The target is a methyltransferase domain-containing protein from rosids.

Target sequence: MKYEEEEEEDLRVPQHRKISVLIGKARIESKHEVLDIGCGWGTFAIEVVKQTGCKYTGITLSKEQLNFAELKVKDAGLQDRIRFLLCDYRELPDTIKYDRIISWQLLGDY

Starting minibinder: QSAARQLLARAKEAGLSDDVIIARLTPLPPEGDTRRYRVRVLQTGVVVDMTQDDVRELIRILAQ

Folding the sequences together gives this model.
């Protein structure tokens, strides 16, 4: 894993501000349910829920990411709003109830 | 092509980068028993109306 903080890094665009802009543009509200496909290490989920109060479901195929993200959510006290699943998409409920779908994947020729 | 692939292709044509995709889903009146949604890619403004099955396919593609 590369540690970017060990290099001189341009910090002109804080991640907190980027997340706030995305929340505003996506108009995420506390009544909404958000699906995050490829939820990573949990930082985005925590910040979105802190700012909006929404319900958040993150899915990942990585046990390492899942374990780390769940610990972060527990430490933040947000287990009642944030859920992570080690699953493929087929384990999601049959009814599509998500108001927003977010994915950090590369957009290839799918 | 499916509605899911049309959405992604049109978003790419409209200049969507490989950073993140954010889709807003708005329920539409159903057709019979088929639930439908208006799906908008917020970074580009691309819109495709989808059935529930089309949305599931979009999720499948994005999960790969």
């Amino acid at each position: 894993m590369k540690y970017e903080e060990e290099e001189e890094e341009d910090l002109r665009v804080p991640q907190h501000r980027k997340i706030s802009v995305l929340i505003g543009k996506a108009r995420i509200e506390s009544k909404h349910e958000v699906l995050d496909i490829g939820c990573g290490w949990g930082t985005f989920a925590i910040e979105v829920v802190k700012q909006t109060g929404c319900k958040y479901t993150g899915i990942t195929l990585s046990k390492e990411q899942l374990n780390f993200a769940e610990l972060k959510v527990k430490d933040a006290g947000l287990q009642d709003r944030i859920r992570f699943l080690l699953c493929d998409y087929r384990e999601l409920p049959d009814t599509i109830k998500y108001d927003r779908i977010i994915s950090w994947q590369l957009l290839g020729d799918y | 092509q499916s509605a899911a692939r049309q959405l992604l292709a049109r978003a790419k044509e409209a200049g969507l980068s490989d950073d993140v995709i954010i889709a807003r889903l708005t329920p539409l009146p159903p057709e019979g028993d088929t639930r439908r949604y208006r799906v908008r890619v917020l970074q580009t403004g691309v819109v495709v109306d989808m059935t529930q099955d089309d949305v599931r396919e979009l999720i499948r593609i994005l999960a790969q």

Nothing here was measured: every structure and every effect on binding is a computer prediction.

We begin with two mutations in the binder, Asp18→Tyr and Val20→Asp. Against the starting sequence, our working design, the predicted hold on the target is far looser. Val20, in the binder's first strand, rested against the target's Trp104, while loop residue Asp18 only grazed its Leu106. A charge beside that aromatic ring may be costly, but no reliable complex emerges to inspect.

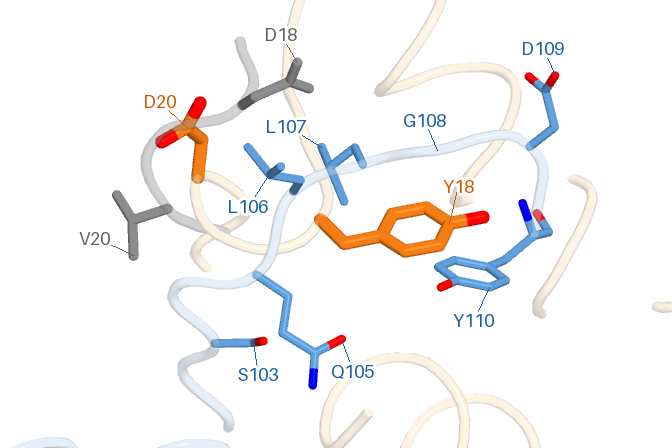
Asp18→Tyr and Val20→Asp laid onto the earlier pose near target Ser103 and Gln105 through Tyr110, with old side chains gray, new ones orange and target residues blue. Only one of the repeated predictions is pictured each time, with dashes for its possible hydrogen bonds; a bond that most other predictions lack is treated as absent in the text.

Next come Arg60→Ser and Leu62→Met, in the binder's second helix. Predicted affinity weakens. Ser60 keeps contact with the target's Tyr89 and adds a hydrogen bond. Met62 touches more of the target than leucine did, and its backbone hydrogen bond shifts from target Gln105 to Ser103. These contacts do not explain the loss, so we stay with the starting design.

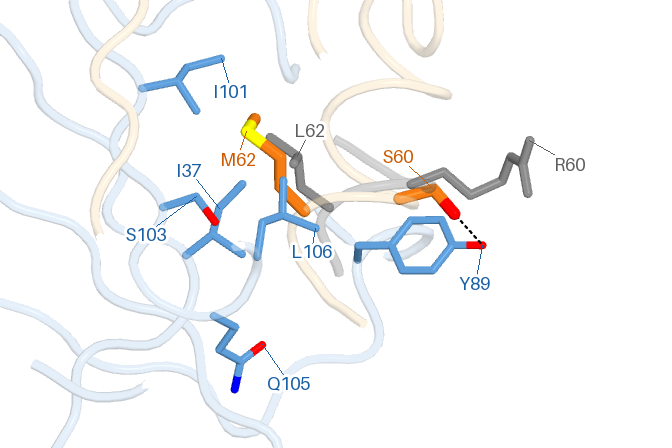
Arg60→Ser and Leu62→Met with target Ile37, Tyr89, Ile101 and Ser103.

Introducing Leu62→Lys sharply lowers expected affinity. Leucine lay against the target's Ile37 and Ser103, and with lysine the binder finds no dependable placement. Presumably this partly greasy site cannot accommodate a charge.

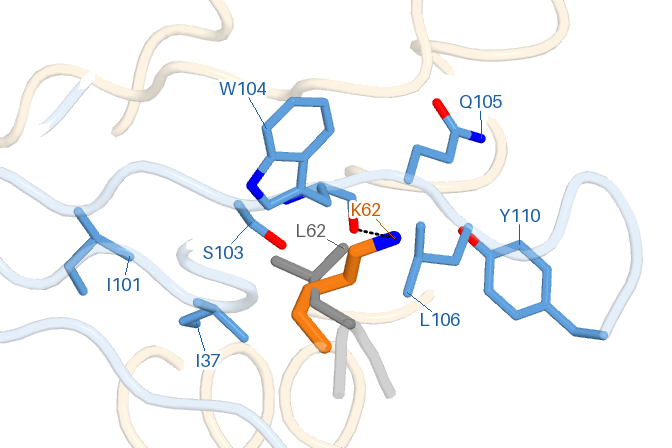
Leu62→Lys with target Ile37, Ile101 and Ser103.

Now take Val20→Asp with Arg56→Leu. According to the prediction, this design binds far worse, with no convincing pose. Leucine cannot reproduce Arg56's salt bridge to target Asp94 or its hydrogen bond to the backbone of target Pro93. But Asp20 has now featured in two large losses, so we cannot single out the leucine.

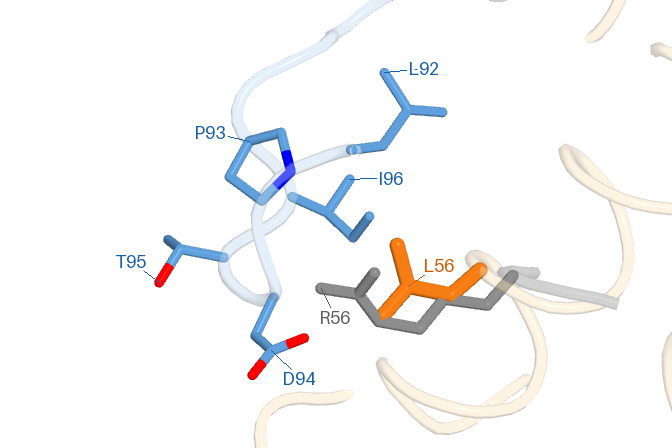
Arg56→Leu with target Pro93 and Asp94.

The sequence containing Arg35→Pro and Arg56→Lys is predicted to bind much more tightly, and becomes the working design. Lys56 gives up the Pro93 hydrogen bond but keeps the salt bridge to target Asp94 and also leans against that residue. The binder's Ile21 picks up target Leu107. Neither residue at binder position 35 makes a steady contact here, though proline might stiffen that loop. We cannot divide the credit.

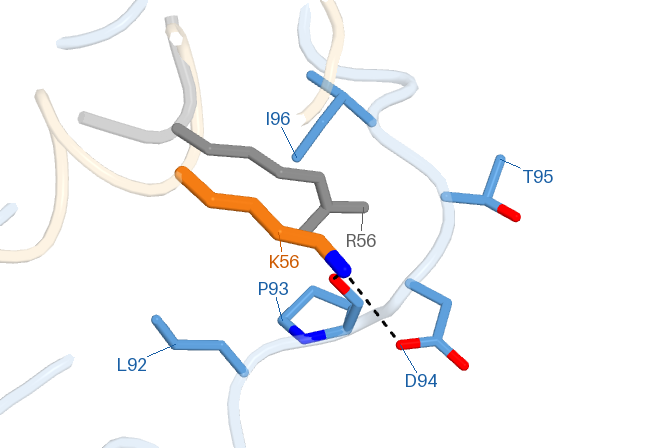
Arg56→Lys with target Pro93, Asp94 and Thr95.

With Arg60→Lys, the modelled hold is neither firmer nor looser, and we keep arginine. Both lie against the target's Tyr89, probably because each offers the ring a long hydrocarbon stem.

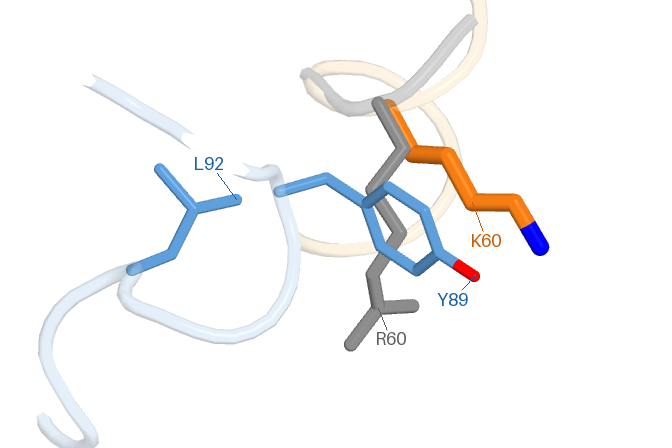
Arg60→Lys with target Tyr89 and Leu92.

Leu25→Ile together with Ile59→Leu greatly weakens predicted affinity, leaving no trustworthy complex. The binder's Leu25 paired its backbone with target Asp99 and touched Ile101. Its Ile59 sat among the target's Leu35, Ile37, Leu92 and Ile101. Both swaps merely move a branch, which suggests that shape matters in at least one spot.

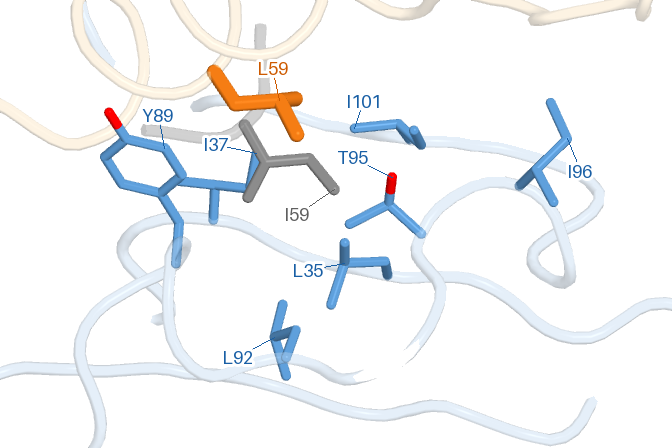
Ile59→Leu with target Leu35, Ile37, Leu92 and Ile101.

Putting Asp19→Tyr into the binder's loop lowers computed affinity steeply. Aspartate formed a salt bridge with target Lys18. Tyrosine instead makes a backbone hydrogen bond to target Gln105 and touches Leu106. Those contacts apparently do not make up for trading a small acid for a bulky ring.

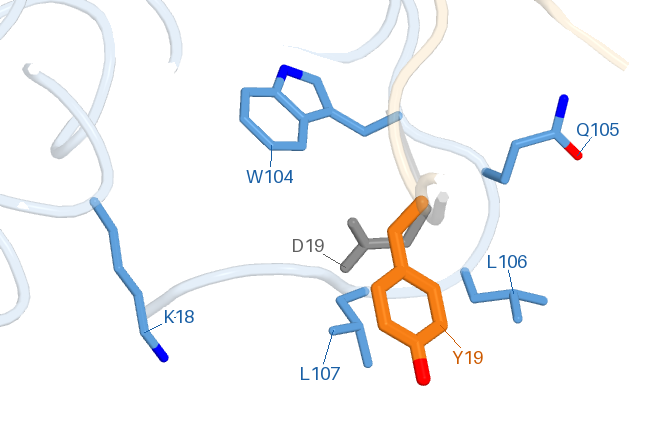
Asp19→Tyr with target Lys18, Gln105 and Leu106.

Now we pair Ala9→Ser with Asp19→Tyr. The prediction has this design binding far worse than the working design. Ser9, in the binder's first helix, loses alanine's faint touch on target Tyr110. Tyr19 meets the target's Trp104 and Gln105, again without the salt bridge, and tyrosine alone was enough for a large drop.

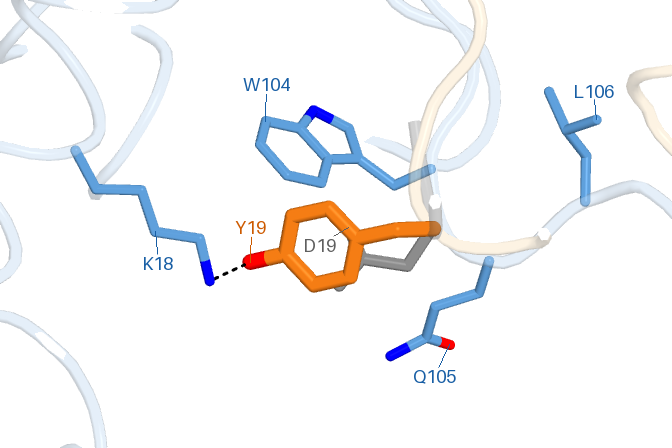
Asp19→Tyr with target Lys18, Trp104 and Gln105.

The design carrying Gln52→Asn is expected to bind more tightly, so we carry it forward. From the binder's second helix, glutamine hydrogen-bonded to the backbone of target Asp94 and touched Ile96. Asparagine bonds to the backbone of both and rests against Thr95. The shorter amide seems better spaced for this target loop.

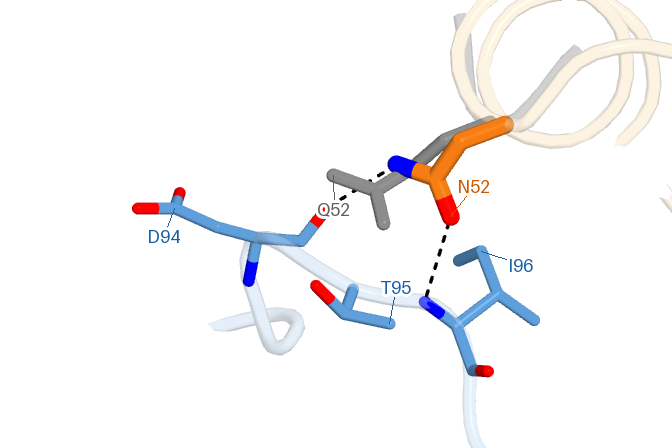
Gln52→Asn with target Asp94, Thr95 and Ile96.

For Leu8→Ile with Leu42→Phe, the predicted hold is much looser than the working design's. In the binder's first helix, Ile8 loses leucine's contact with target Tyr110. Loop residue Phe42 spreads beyond target Ala26 to Lys25 and Arg100. Although the binder's Asp19 and Ile22 gain contacts, its Asn52 and Lys56 lose some with target Thr95 and Asp94. Either mutation may have shifted the fit.

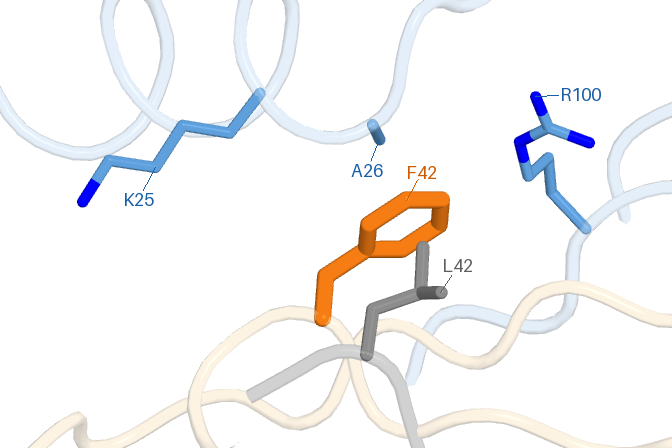
Leu42→Phe with target Lys25, Ala26 and Arg100.

Leu25→Arg with Val55→Asn severely weakens modelled affinity, and no credible pose results. The binder's Leu25 and Val55 covered the target's Ile101 and Ile96, respectively. Polar replacements are probably poor partners for those isoleucines, though we cannot separate their effects.

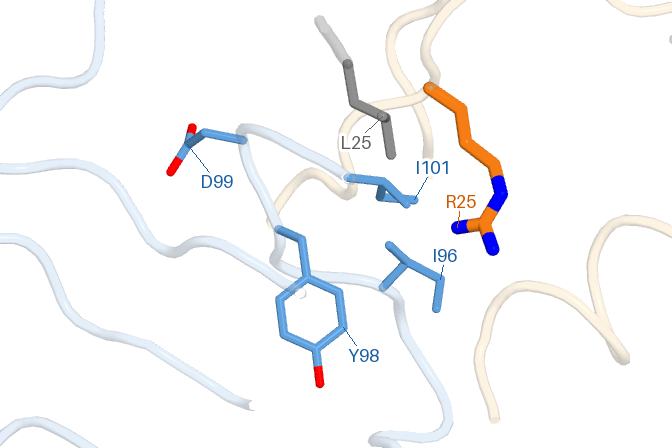
Leu25→Arg laid onto the earlier pose, with target Ile96, Asp99 and Ile101.

Introducing Ala23→Leu and Arg24→Glu into the first strand raises predicted affinity, giving us a new working design. Leu23 keeps the backbone hydrogen bond to target Ile101 and adds side-chain packing against it. Arg24 sat near the target's Arg100, like charge facing like, and glutamate turns that into a salt bridge. The binder's Ile21 also gains contact with target Ser103. Either mutation, or both, could account for the gain.

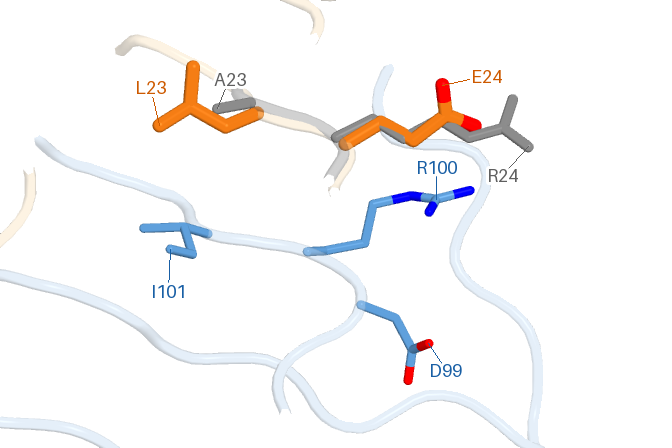
Ala23→Leu and Arg24→Glu with target Asp99, Arg100 and Ile101.

With Asp19→Arg and Ile59→Arg, the binder is predicted to bind far worse. Arg19 loses the backbone hydrogen bond that aspartate now makes to target Gln105. Arg59 reaches target Asp94 for a salt bridge, but leaves Ile37 and brings charge into a hydrophobic patch. The binder's Tyr37 lets go of target Ile96, and its Asn52 loses the bond to Asp94. The new bridge seems poor compensation.

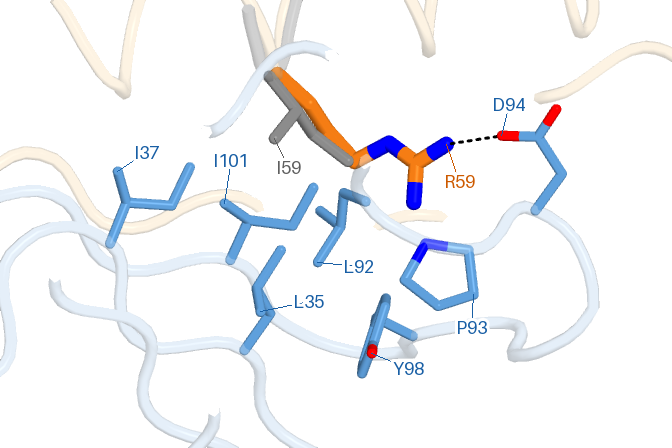
Ile59→Arg with target Leu35, Ile37, Leu92, Asp94 and Ile101.

The sequence with Val20→Ile and Arg60→Gly binds more loosely in the prediction. Ile20 keeps target Trp104 and adds Leu22, Phe44 and Ile102. Gly60, with no side chain, hardly reaches target Tyr89, and the binder's Ile59 shifts toward that ring, away from target Leu35 and Leu92. Glycine can also destabilize a helix, making it a plausible culprit.

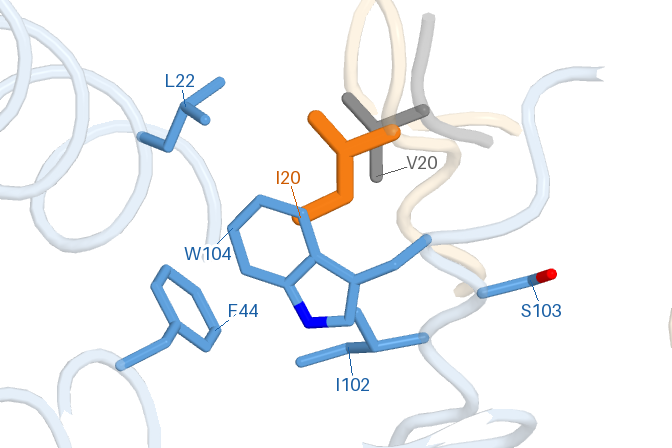
Val20→Ile with target Leu22, Phe44, Ile102 and Trp104.

Given Leu23→Asn and Asn52→Tyr, the expected hold is far looser. Asn23 preserves leucine's contacts with target Ile101, though with a polar group. Tyr52 touches target Thr95 and Ile96 but forfeits both hydrogen bonds to that loop's backbone, and the binder's Lys56 loses its salt bridge to Asp94. That lost polar network may explain much of the drop.

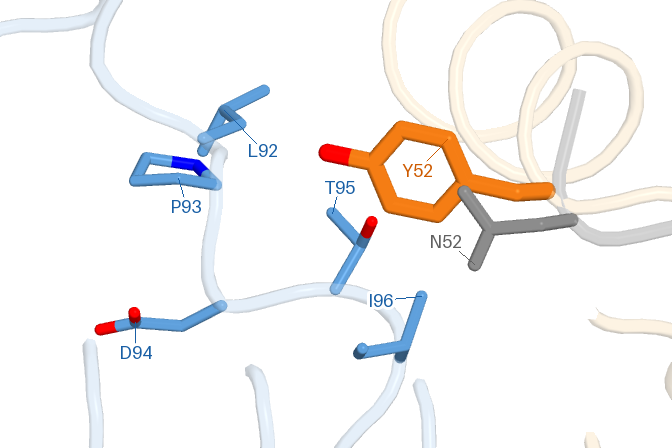
Asn52→Tyr with target Asp94, Thr95 and Ile96.

Leu16→Ile leaves predicted affinity about where it was, and we keep leucine. This binder loop residue only brushed target Leu107, and isoleucine makes no lasting contact, so there was probably little to lose.

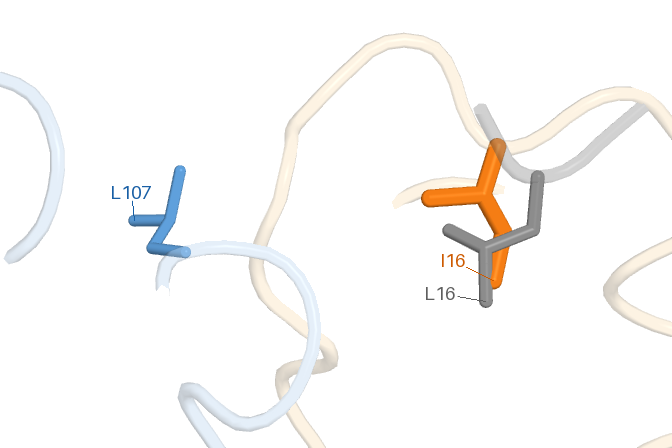
Leu16→Ile with target Leu107.

Introducing Val20→Ile by itself preserves computed affinity, and valine stays. Isoleucine adds the target's Leu22 and Ile102 to the Trp104 contact without evident benefit. This points to Gly60 as the likelier source of the loss when the two came together.

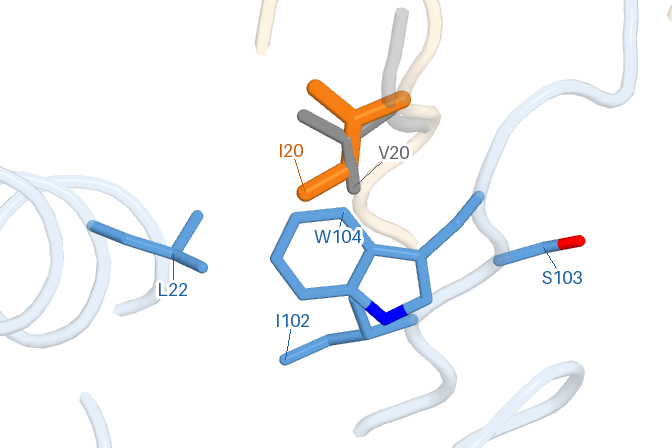
Val20→Ile with target Leu22, Ile102 and Trp104.

With Ser17→Phe and Arg60→Leu, the design is predicted to bind no differently, so we adopt neither. Binder loop position 17 has no steady contact either way. Leu60 keeps target Tyr89 and adds Leu92, while the binder's Lys56 loses its salt bridge. These effects may cancel, but position 60 appears not to need a charge.

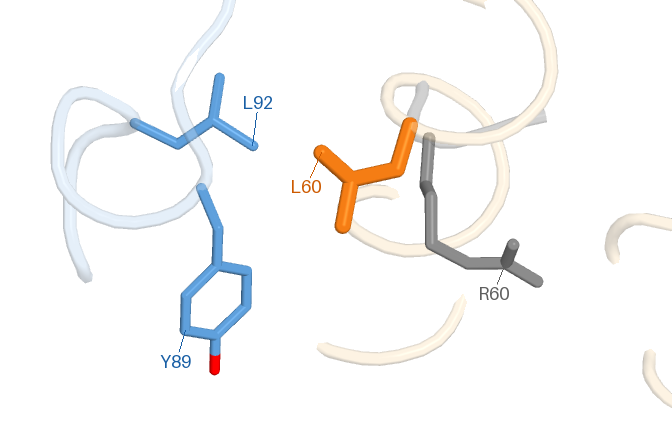
Arg60→Leu with target Tyr89 and Leu92.

The best design overall therefore carries Ala23→Leu, Arg24→Glu, Arg35→Pro, Gln52→Asn and Arg56→Lys. It is predicted to bind far better than the start, with a confidently modelled interface.

Final sequence: QSAARQLLARAKEAGLSDDVIILELTPLPPEGDTPRYRVRVLQTGVVVDMTNDDVKELIRILAQ

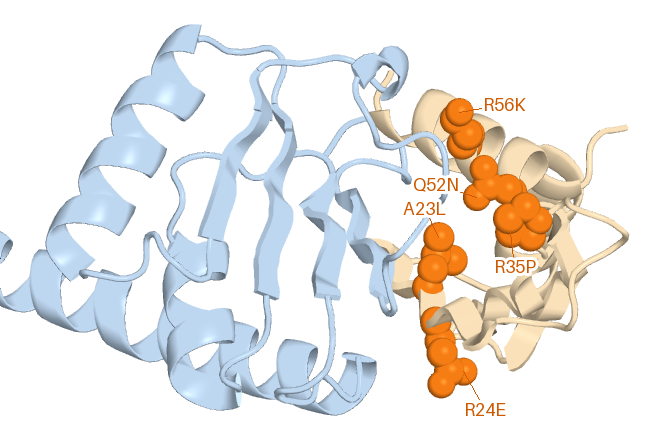
The whole final complex, with the target pale blue, the binder pale orange and side chains that differ from the start as orange spheres.

So what does this target want? The predictions favor a binder strand whose residues 21, 23 and 25 pair their backbones with target Ser103, Ile101 and Asp99. Along that strand, they favor valine or isoleucine at 20 against target Trp104, leucines at 23 and 25 against Ile101, and glutamate at 24 facing Arg100.

On the binder's second helix, they favor hydrophobic Val55, Ile59 and Leu62 over the target's leucines and isoleucines. Asn52 and Lys56 supply a short amide and a positive charge for the target's Asp94 loop, whose Ile96 also meets binder Tyr37. Position 60 accepts arginine, lysine or leucine against target Tyr89.

The clearest things to avoid in the binder are lysine at 62 and tyrosine at 19. On the weaker evidence of paired mutations, the predictions also disfavor charge at 20, 25 or 59, polar residues at 23 or 55, a ring at 52, and glycine or serine at 60. Even swapping leucine and isoleucine at 25 and 59 calls for care, and added contacts alone are no promise of tighter predicted binding.